The binder covers a largely nonpolar patch, two helices and the short loop joining them, on an Actinomycetes protein annotated as Bacteriocin-protection, YdeI or OmpD-Associated.

Target sequence, possibly a single domain: MNEITARNAAEWEAWLAAHHDTTKEVWIRTAKKHSGIESIRPDEATEVALCFGWIDSHRRRVDETWFLQRYSPRRKGSHWSAANLTLAAQLIAAGRMRPAGLAEFTRAR

Starting antibody Fv: VH: QVQLVQSGAEVKKPGSSVKVSCKASGYIDGIFLISWVRQAPGQGLEWMGRIVVSYGAANYAQKFQGRVTITADKSTSTAYMELSSLRSEDTAVYYCARNGPSIWSGGALGYWGQGTTVTVSS VL: QSVLTQPPSASGTPGQRVTISCSGSSSNIGRNNVNWYQQLPGTAPKLLIYDNNKRPRGVPDRFSGSKSGTSASLAISGLQSEDEADYYCAARDSSLYASVFGGGIKLTVL

Predicted starting complex, target first:
Amino acid sequence: MNEITARNAAEWEAWLAAHHDTTKEVWIRTAKKHSGIESIRPDEATEVALCFGWIDSHRRRVDETWFLQRYSPRRKGSHWSAANLTLAAQLIAAGRMRPAGLAEFTRAR
Amino acid sequence: QVQLVQSGAEVKKPGSSVKVSCKASGYIDGIFLISWVRQAPGQGLEWMGRIVVSYGAANYAQKFQGRVTITADKSTSTAYMELSSLRSEDTAVYYCARNGPSIWSGGALGYWGQGTTVTVSS
Amino acid sequence: QSVLTQPPSASGTPGQRVTISCSGSSSNIGRNNVNWYQQLPGTAPKLLIYDNNKRPRGVPDRFSGSKSGTSASLAISGLQSEDEADYYCAARDSSLYASVFGGGIKLTVL
Repeated sequence: MNEITARNAAEWEAWLAAHHDTTKEVWIRTAKKHSGIESIRPDEATEVALCFGWIDSHRRRVDETWFLQRYSPRRKGSHWSAANLTLAAQLIAAGRMRPAGLAEFTRAR
Repeated sequence: QVQLVQSGAEVKKPGSSVKVSCKASGYIDGIFLISWVRQAPGQGLEWMGRIVVSYGAANYAQKFQGRVTITADKSTSTAYMELSSLRSEDTAVYYCARNGPSIWSGGALGYWGQGTTVTVSS
Repeated sequence: QSVLTQPPSASGTPGQRVTISCSGSSSNIGRNNVNWYQQLPGTAPKLLIYDNNKRPRGVPDRFSGSKSGTSASLAISGLQSEDEADYYCAARDSSLYASVFGGGIKLTVL
């Protein structure tokens, strides 16, 4: 199981920039909100993933402090929720969408 | 040939609103983005915001947040920029521009409208 | 104040090479491509260089762009009288979630 940590969106973005087109999945070890530990928030992680054409999926409990959140490239023909289409359009408008994410968004519609 | 044609010049009183239109014609591959850029007399270019025309998703420069609304009508390939609570400092030429040739969102503005002069005076 | 910094003016004589600078930060030029616009008096801006160093169709090869770190440059070789214009650099800013322009530089051809 490929596992990483990310303290913030910038660290996760750097990982994706280096690995998004060669890696098939990664699990982010994420601290629960009440722990006080600096860790990327799940909504931030999903937002950044979408910029690279990646999606969130399974979540696994580790203990009272940590959980694992899975991210992987979007598969060809995968369904886009209305929420994800709206988020993608907003990311495009904000100039945040990367070429890989734009390609996946264009393919969906 | 790609063309952006804007609505005509306007004279407005302080406190009112203005709505400028930008109709696109001609074919360009890729995502359809319209940006709005203004230029006060003797001043530089100032980015106001942009819209993804097919989805209506807009983003604004912080300076204009709350006063500007950018909308689009996909069926007519027309974008609109509405600026409210006008002040004398809003006197400017307002340009619309379309993305290209870059495929990146927020990239190069390859196609520009002719500009719309908005004058705000009492 | 403009997020990107350009000198207010530059000048040259016909045939000279002129370099126009643009200074930014890690959130804009440092992370994102730079585009350049030419604006002739009384006209809309025209895209001159995109994605740091690419020329749109119809732009002569005497115009060239480059970027290093948080700075960008536009070079004009074989300067001609019709090159007298205002020149703007532009880039996305990843912190502002917006596009930003330089203040513009007025190029005079003597």

Every structure and outcome here is computed, and none is measured. Numbering runs sequentially along each chain. Binder residues are marked heavy or light, and all others belong to the target. Each trial modifies the incumbent, the best design so far.

## Trial 1

Q: Heavy Ala57 in CDR-H2 rests against Ala89 and Gln90, while heavy Gly106 in CDR-H3 has no lasting contact. Should aspartate and glutamate, respectively, in their place go into affinity maturation?

A: No; they are predicted to undermine binding severely. No reliable pose emerges. Burying a carboxylate against the helix may be costly, but either mutation could be responsible.

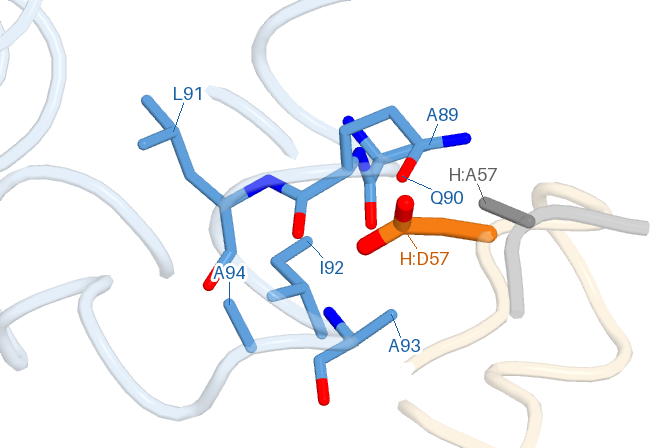
Aspartate in place of heavy Ala57 is overlaid on the incumbent's pose near Ala89 and Gln90, with the old side chain gray, the new orange and the target blue. The close-ups each come from a single predicted structure, whose polar contacts are dashed; some don't hold up in repeat predictions, and the text doesn't count them.

## Trial 2

Q: Heavy Tyr55 in CDR-H2 lies against Ala89 and Phe105; light Arg31 in CDR-L1 has no regular partner. Does arginine in place of heavy Tyr55, with glycine in place of light Arg31, affect binding at all?

A: Yes, it greatly weakens predicted binding, and the incumbent stays. The binder's placement becomes uncertain. A charge probably suits this nonpolar spot less than a ring does, though the glycine may also matter.

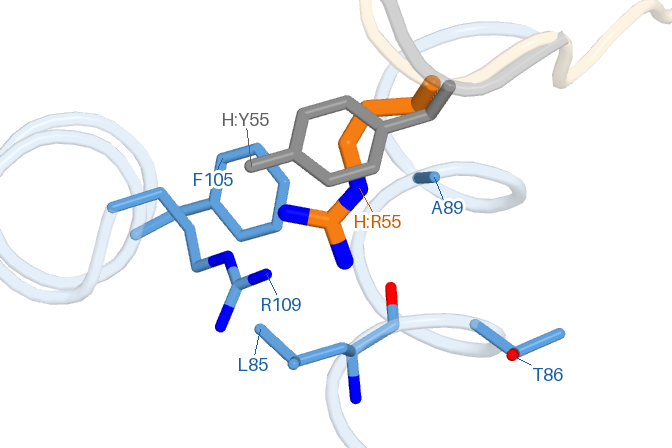
Arginine in place of heavy Tyr55 is overlaid on the incumbent's pose near Ala89 and Phe105.

## Trial 3

Q: What's the verdict on histidine in place of heavy Ala57, which touches Ala89 and Gln90, plus phenylalanine in place of heavy Ser105, a CDR-H3 residue without lasting contacts?

A: Unfavourable, with far weaker modelled binding, so both are dropped. There is no dependable pose to inspect. Histidine may crowd the helix, but its effect cannot be separated from phenylalanine's.

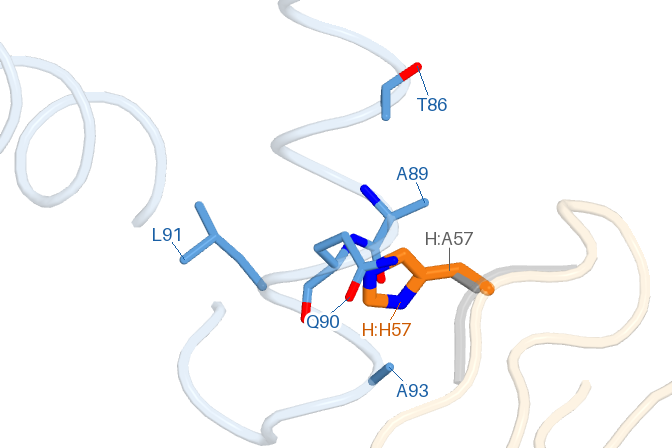
Histidine in place of heavy Ala57 is overlaid on the incumbent's pose near Ala89 and Gln90.

## Trial 4

Q: Heavy Val52 in CDR-H2 sits against Ile92 and Ala93. Is leucine in its place deleterious to binding?

A: No; it is predicted to be advantageous, and it joins the incumbent. Leucine keeps Ile92 and trades Ala93 for Ala89 and Phe105. Its extra length likely helps by bridging nonpolar residues on both helices.

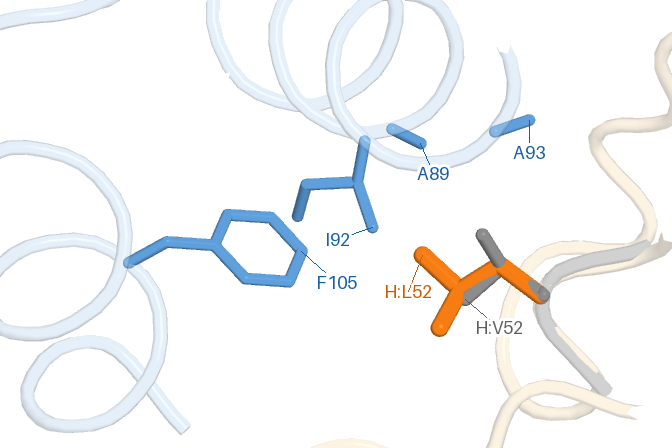
Leucine in place of heavy Val52 appears with Ala89, Ile92, Ala93 and Phe105.

## Trial 5

Q: Heavy Ile31 in CDR-H1 meets Ile92, Leu102 and Phe105, and heavy Ala57 meets Ala89. Is binding preserved, improved or reduced with threonine and valine, respectively, in their place?

A: Reduced, in the prediction, so neither is kept. Threonine retains only Phe105, valine adds Gln90, and heavy Leu52 loses Phe105. The smaller, more polar threonine probably covers the hydrophobic cluster poorly, although valine may share the blame.

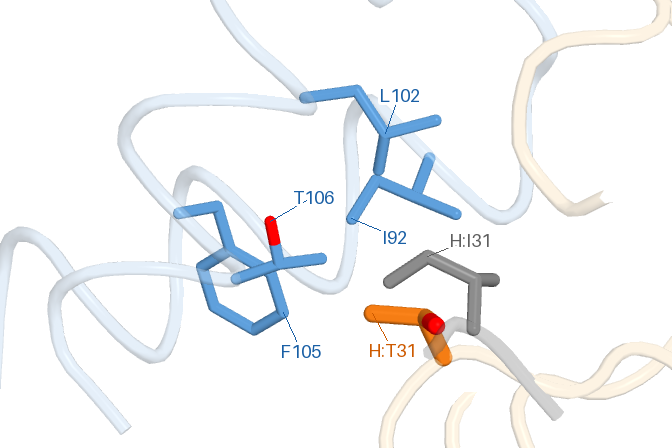
Threonine in place of heavy Ile31 appears with Ile92, Leu102 and Phe105.

## Trial 6

Q: Light Arg92 in CDR-L3 lies against Gly95 and hydrogen-bonds to its backbone. How does the variant with tyrosine in its place compare with the incumbent in affinity?

A: Its predicted affinity falls far short, and it is set aside. No trustworthy pose results. Gly95 follows the end of a helix, where exposed carbonyl oxygens plausibly favour arginine's positive, hydrogen-donating tip.

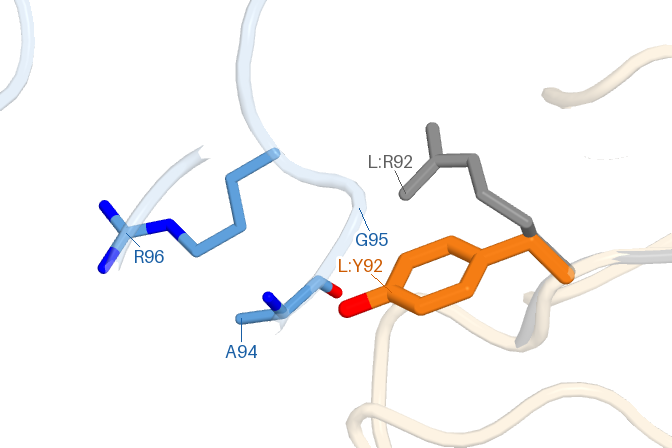
Tyrosine in place of light Arg92 is overlaid on the incumbent's pose near Ala94, Gly95 and Arg96.

## Trial 7

Q: Should histidine in place of light Arg92, the partner of the Gly95 backbone, be carried forward?

A: No; it is expected to undermine binding badly, and the pose is unresolved. Histidine can donate a hydrogen bond, but it is shorter and mostly uncharged, which probably makes it a poor substitute.

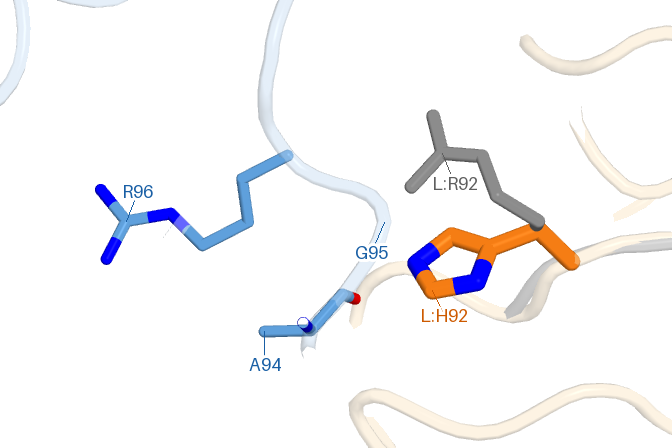
Histidine in place of light Arg92 is overlaid on the incumbent's pose near Ala94, Gly95 and Arg96.

## Trial 8

Q: Does phenylalanine in place of light Arg92, at the same Gly95 contact, do anything to binding?

A: Yes, computed binding weakens sharply, so arginine stays. The binder again cannot be placed reliably. Phenylalanine's ring offers bulk without a hydrogen-bond donor, suggesting that filling the space is insufficient.

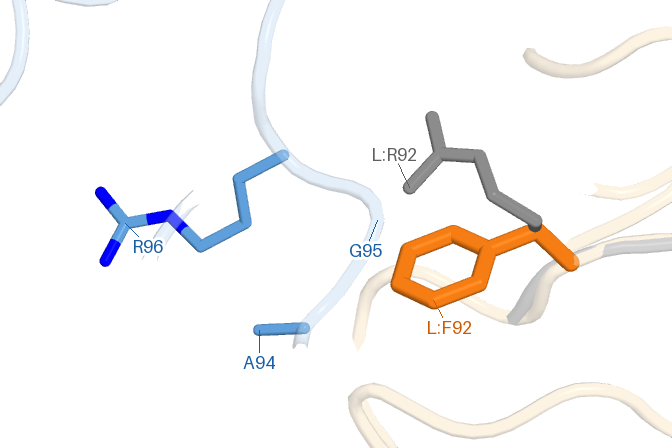
Phenylalanine in place of light Arg92 is overlaid on the incumbent's pose near Ala94, Gly95 and Arg96.

## Trial 9

Q: Light Tyr97 in CDR-L3 leans on Arg96. What's the verdict on asparagine in its place?

A: Favourable: predicted binding improves, and asparagine is kept. It only grazes Ala94 and Arg96, but heavy Arg50 and light Arg92 both gain hydrogen bonds to the Ala94 backbone. Removing the ring may let them settle onto the helix end, even though light Arg92 now lies near the like-charged Arg96.

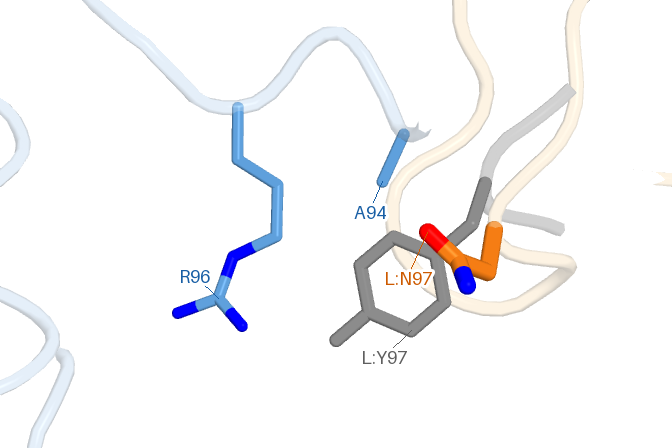
Asparagine in place of light Tyr97 appears with Ala94 and Arg96.

## Trial 10

Q: Light Arg92 now bonds to the Ala94 backbone, touches Gly95 and sits near Arg96. Is glutamine in its place deleterious?

A: Yes, modelled binding suffers greatly, and the incumbent stands. The pose shifts, with glutamine against Ala93 and Ala94. Heavy Tyr55 and heavy Gly107 gain bonds to the backbones of Arg109 and Ile92, respectively, but heavy Arg50 loses its backbone bonds and heavy Ile31 loses Leu102. Relieving charge repulsion apparently cannot repay losing the hold on the helix end.

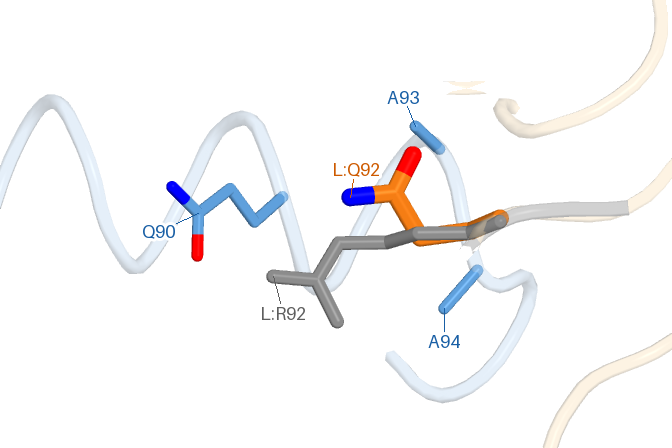
Glutamine in place of light Arg92 appears near Gln90, Ala93 and Ala94, with the incumbent overlaid on the variant's pose.

## Trial 11

Q: Heavy Gly106 makes no consistent contact with the target. Is binding preserved, improved or reduced with tyrosine in its place?

A: Improved, by prediction, and this becomes the incumbent. Tyrosine nestles against Ile92, Gly95, Met97 and Leu102 and hydrogen-bonds to the Met97 backbone. It likely fills vacant space between the helices, where nonpolar side chains and exposed backbone suit a ring with a polar tip.

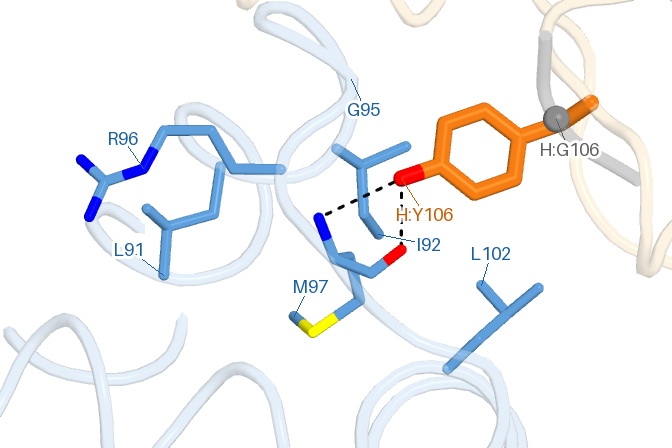
Tyrosine in place of heavy Gly106 appears with Ile92, Gly95, Met97 and Leu102.

## Trial 12

Q: Light Arg92 still bonds to Ala94 and rests against Gly95 and Arg96. With glycine in its place, how does affinity compare with the incumbent's?

A: It is predicted to fall far short, so glycine is rejected. The position loses regular contact, heavy Tyr106 leaves Ile92, and light Arg31 approaches the like-charged Arg98. Heavy Ile31 gains Phe105 and Thr106, seemingly too little to replace the arginine anchor.

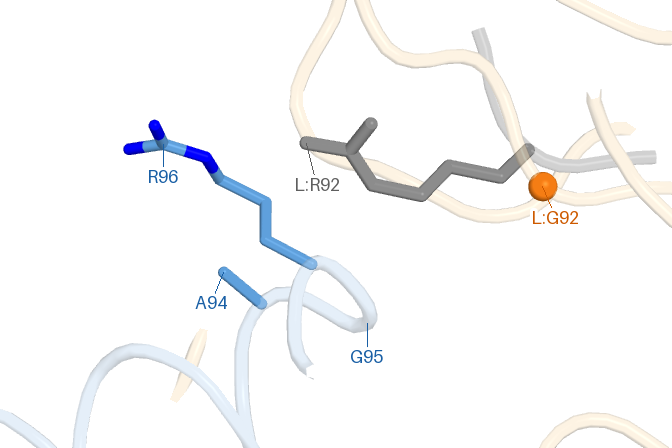
Glycine in place of light Arg92 appears with Ala94, Gly95 and Arg96.

## Trial 13

Q: Neither heavy Gly30 in CDR-H1 nor heavy Gly107 in CDR-H3 consistently touches the target. Should serine and leucine, respectively, in their place go into affinity maturation?

A: Yes; together they boost computed binding, and both are kept. Serine brushes Thr106, leucine covers Gly95, and heavy Ile31 picks up Ile92, Phe105 and Thr106. Replacing flexible glycines may steady both loops while adding packing, but neither mutation can be credited alone.

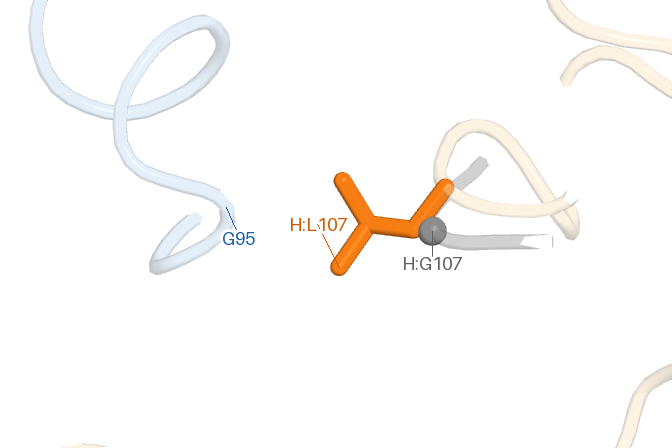
Leucine in place of heavy Gly107 appears with Gly95.

## Trial 14

Q: Heavy Arg50 in CDR-H2 bonds to the backbones of Ala93 and Ala94; heavy Trp104 in CDR-H3 covers Leu102 and Ala103. Do serine and leucine, respectively, in their place change binding at all?

A: Yes, they weaken predicted binding and are discarded. Leucine keeps tryptophan's partners, while serine scarcely reaches Ala93. Heavy Ile103 gains Thr106, but heavy Ile31 and heavy Leu33 lose Ile92, and heavy Asn59 loses Ala93. The missing arginine bonds are a likely cause, though the smaller leucine may contribute.

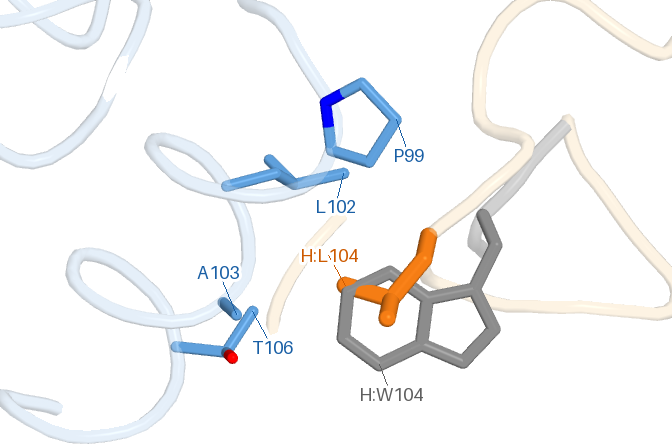
Leucine in place of heavy Trp104 appears with Pro99, Leu102, Ala103 and Thr106.

## Trial 15

Q: Heavy Ala58 in CDR-H2 just skims Ala93. What's the verdict on leucine in its place?

A: Neutral. Predicted binding is about the same, and the incumbent stays. Leucine also only skims Ala93, while heavy Leu33 loses Ile92. The added bulk apparently finds little to cover.

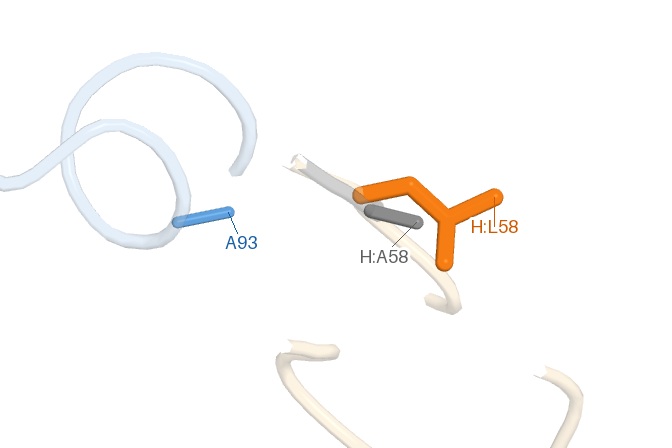
Leucine in place of heavy Ala58 appears with Ala93.

## Trial 16

Q: Heavy Asn59 in CDR-H2 sits against Ala93 and Ala94. Is valine in its place deleterious to binding?

A: No, it is predicted to be roughly neutral, and it is not adopted. Valine touches the same alanines, suggesting that this contact depends little on asparagine's amide.

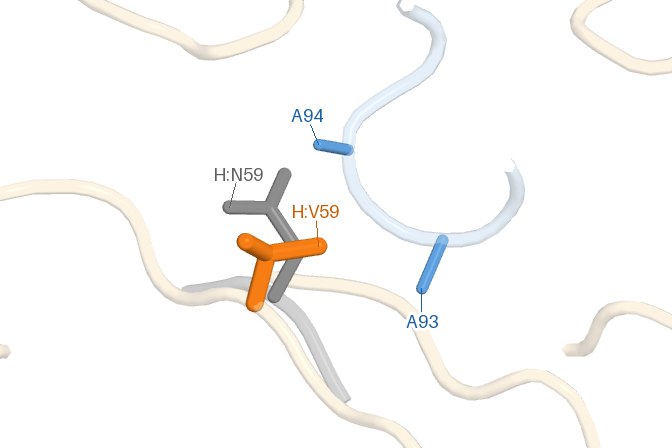
Valine in place of heavy Asn59 appears with Ala93 and Ala94.

## What the target asks of a binder

The best design is that of trial 13, predicted to bind far better than the start, with a confidently modelled interface. It carries heavy Ser30, heavy Leu52, heavy Tyr106, heavy Leu107 and light Asn97.

Final sequence: VH: QVQLVQSGAEVKKPGSSVKVSCKASGYIDSIFLISWVRQAPGQGLEWMGRILVSYGAANYAQKFQGRVTITADKSTSTAYMELSSLRSEDTAVYYCARNGPSIWSYLALGYWGQGTTVTVSS VL: QSVLTQPPSASGTPGQRVTISCSGSSSNIGRNNVNWYQQLPGTAPKLLIYDNNKRPRGVPDRFSGSKSGTSASLAISGLQSEDEADYYCAARDSSLNASVFGGGIKLTVL

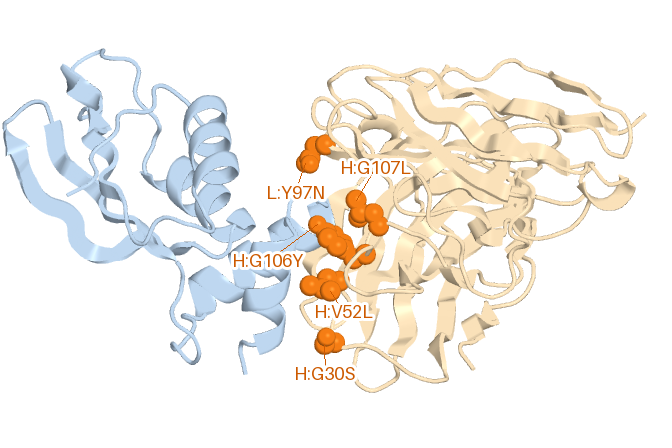
The final complex shows the target in pale blue and the binder in pale orange, with side chains that differ from the start as orange spheres.

The predictions favour long, positive hydrogen-bond donors facing the target backbone from Ala93 to Gly95. Light Arg92 is the clearest case, since rings, glutamine and glycine all fare far worse. Heavy Arg50 appears to work similarly, on less direct evidence. Nearby, at light position 97, asparagine is preferred to the bulkier tyrosine.

They also favour hydrophobic cover over Ala89, Ile92, Leu102 and Phe105: aliphatic side chains at heavy positions 31, 33 and 52, flanked by the rings of heavy Tyr55 and heavy Trp104. Heavy Tyr106 adds both packing and bonds to the Gly95 and Met97 backbones, while heavy Ser30 and heavy Leu107 are supported only as a pair.

Heavy positions 58 and 59 tolerate the nonpolar replacements tried. Judging from paired mutations, it is safest to avoid bulk or charge at heavy position 57, charge at heavy position 55, and a small polar side chain at heavy position 31.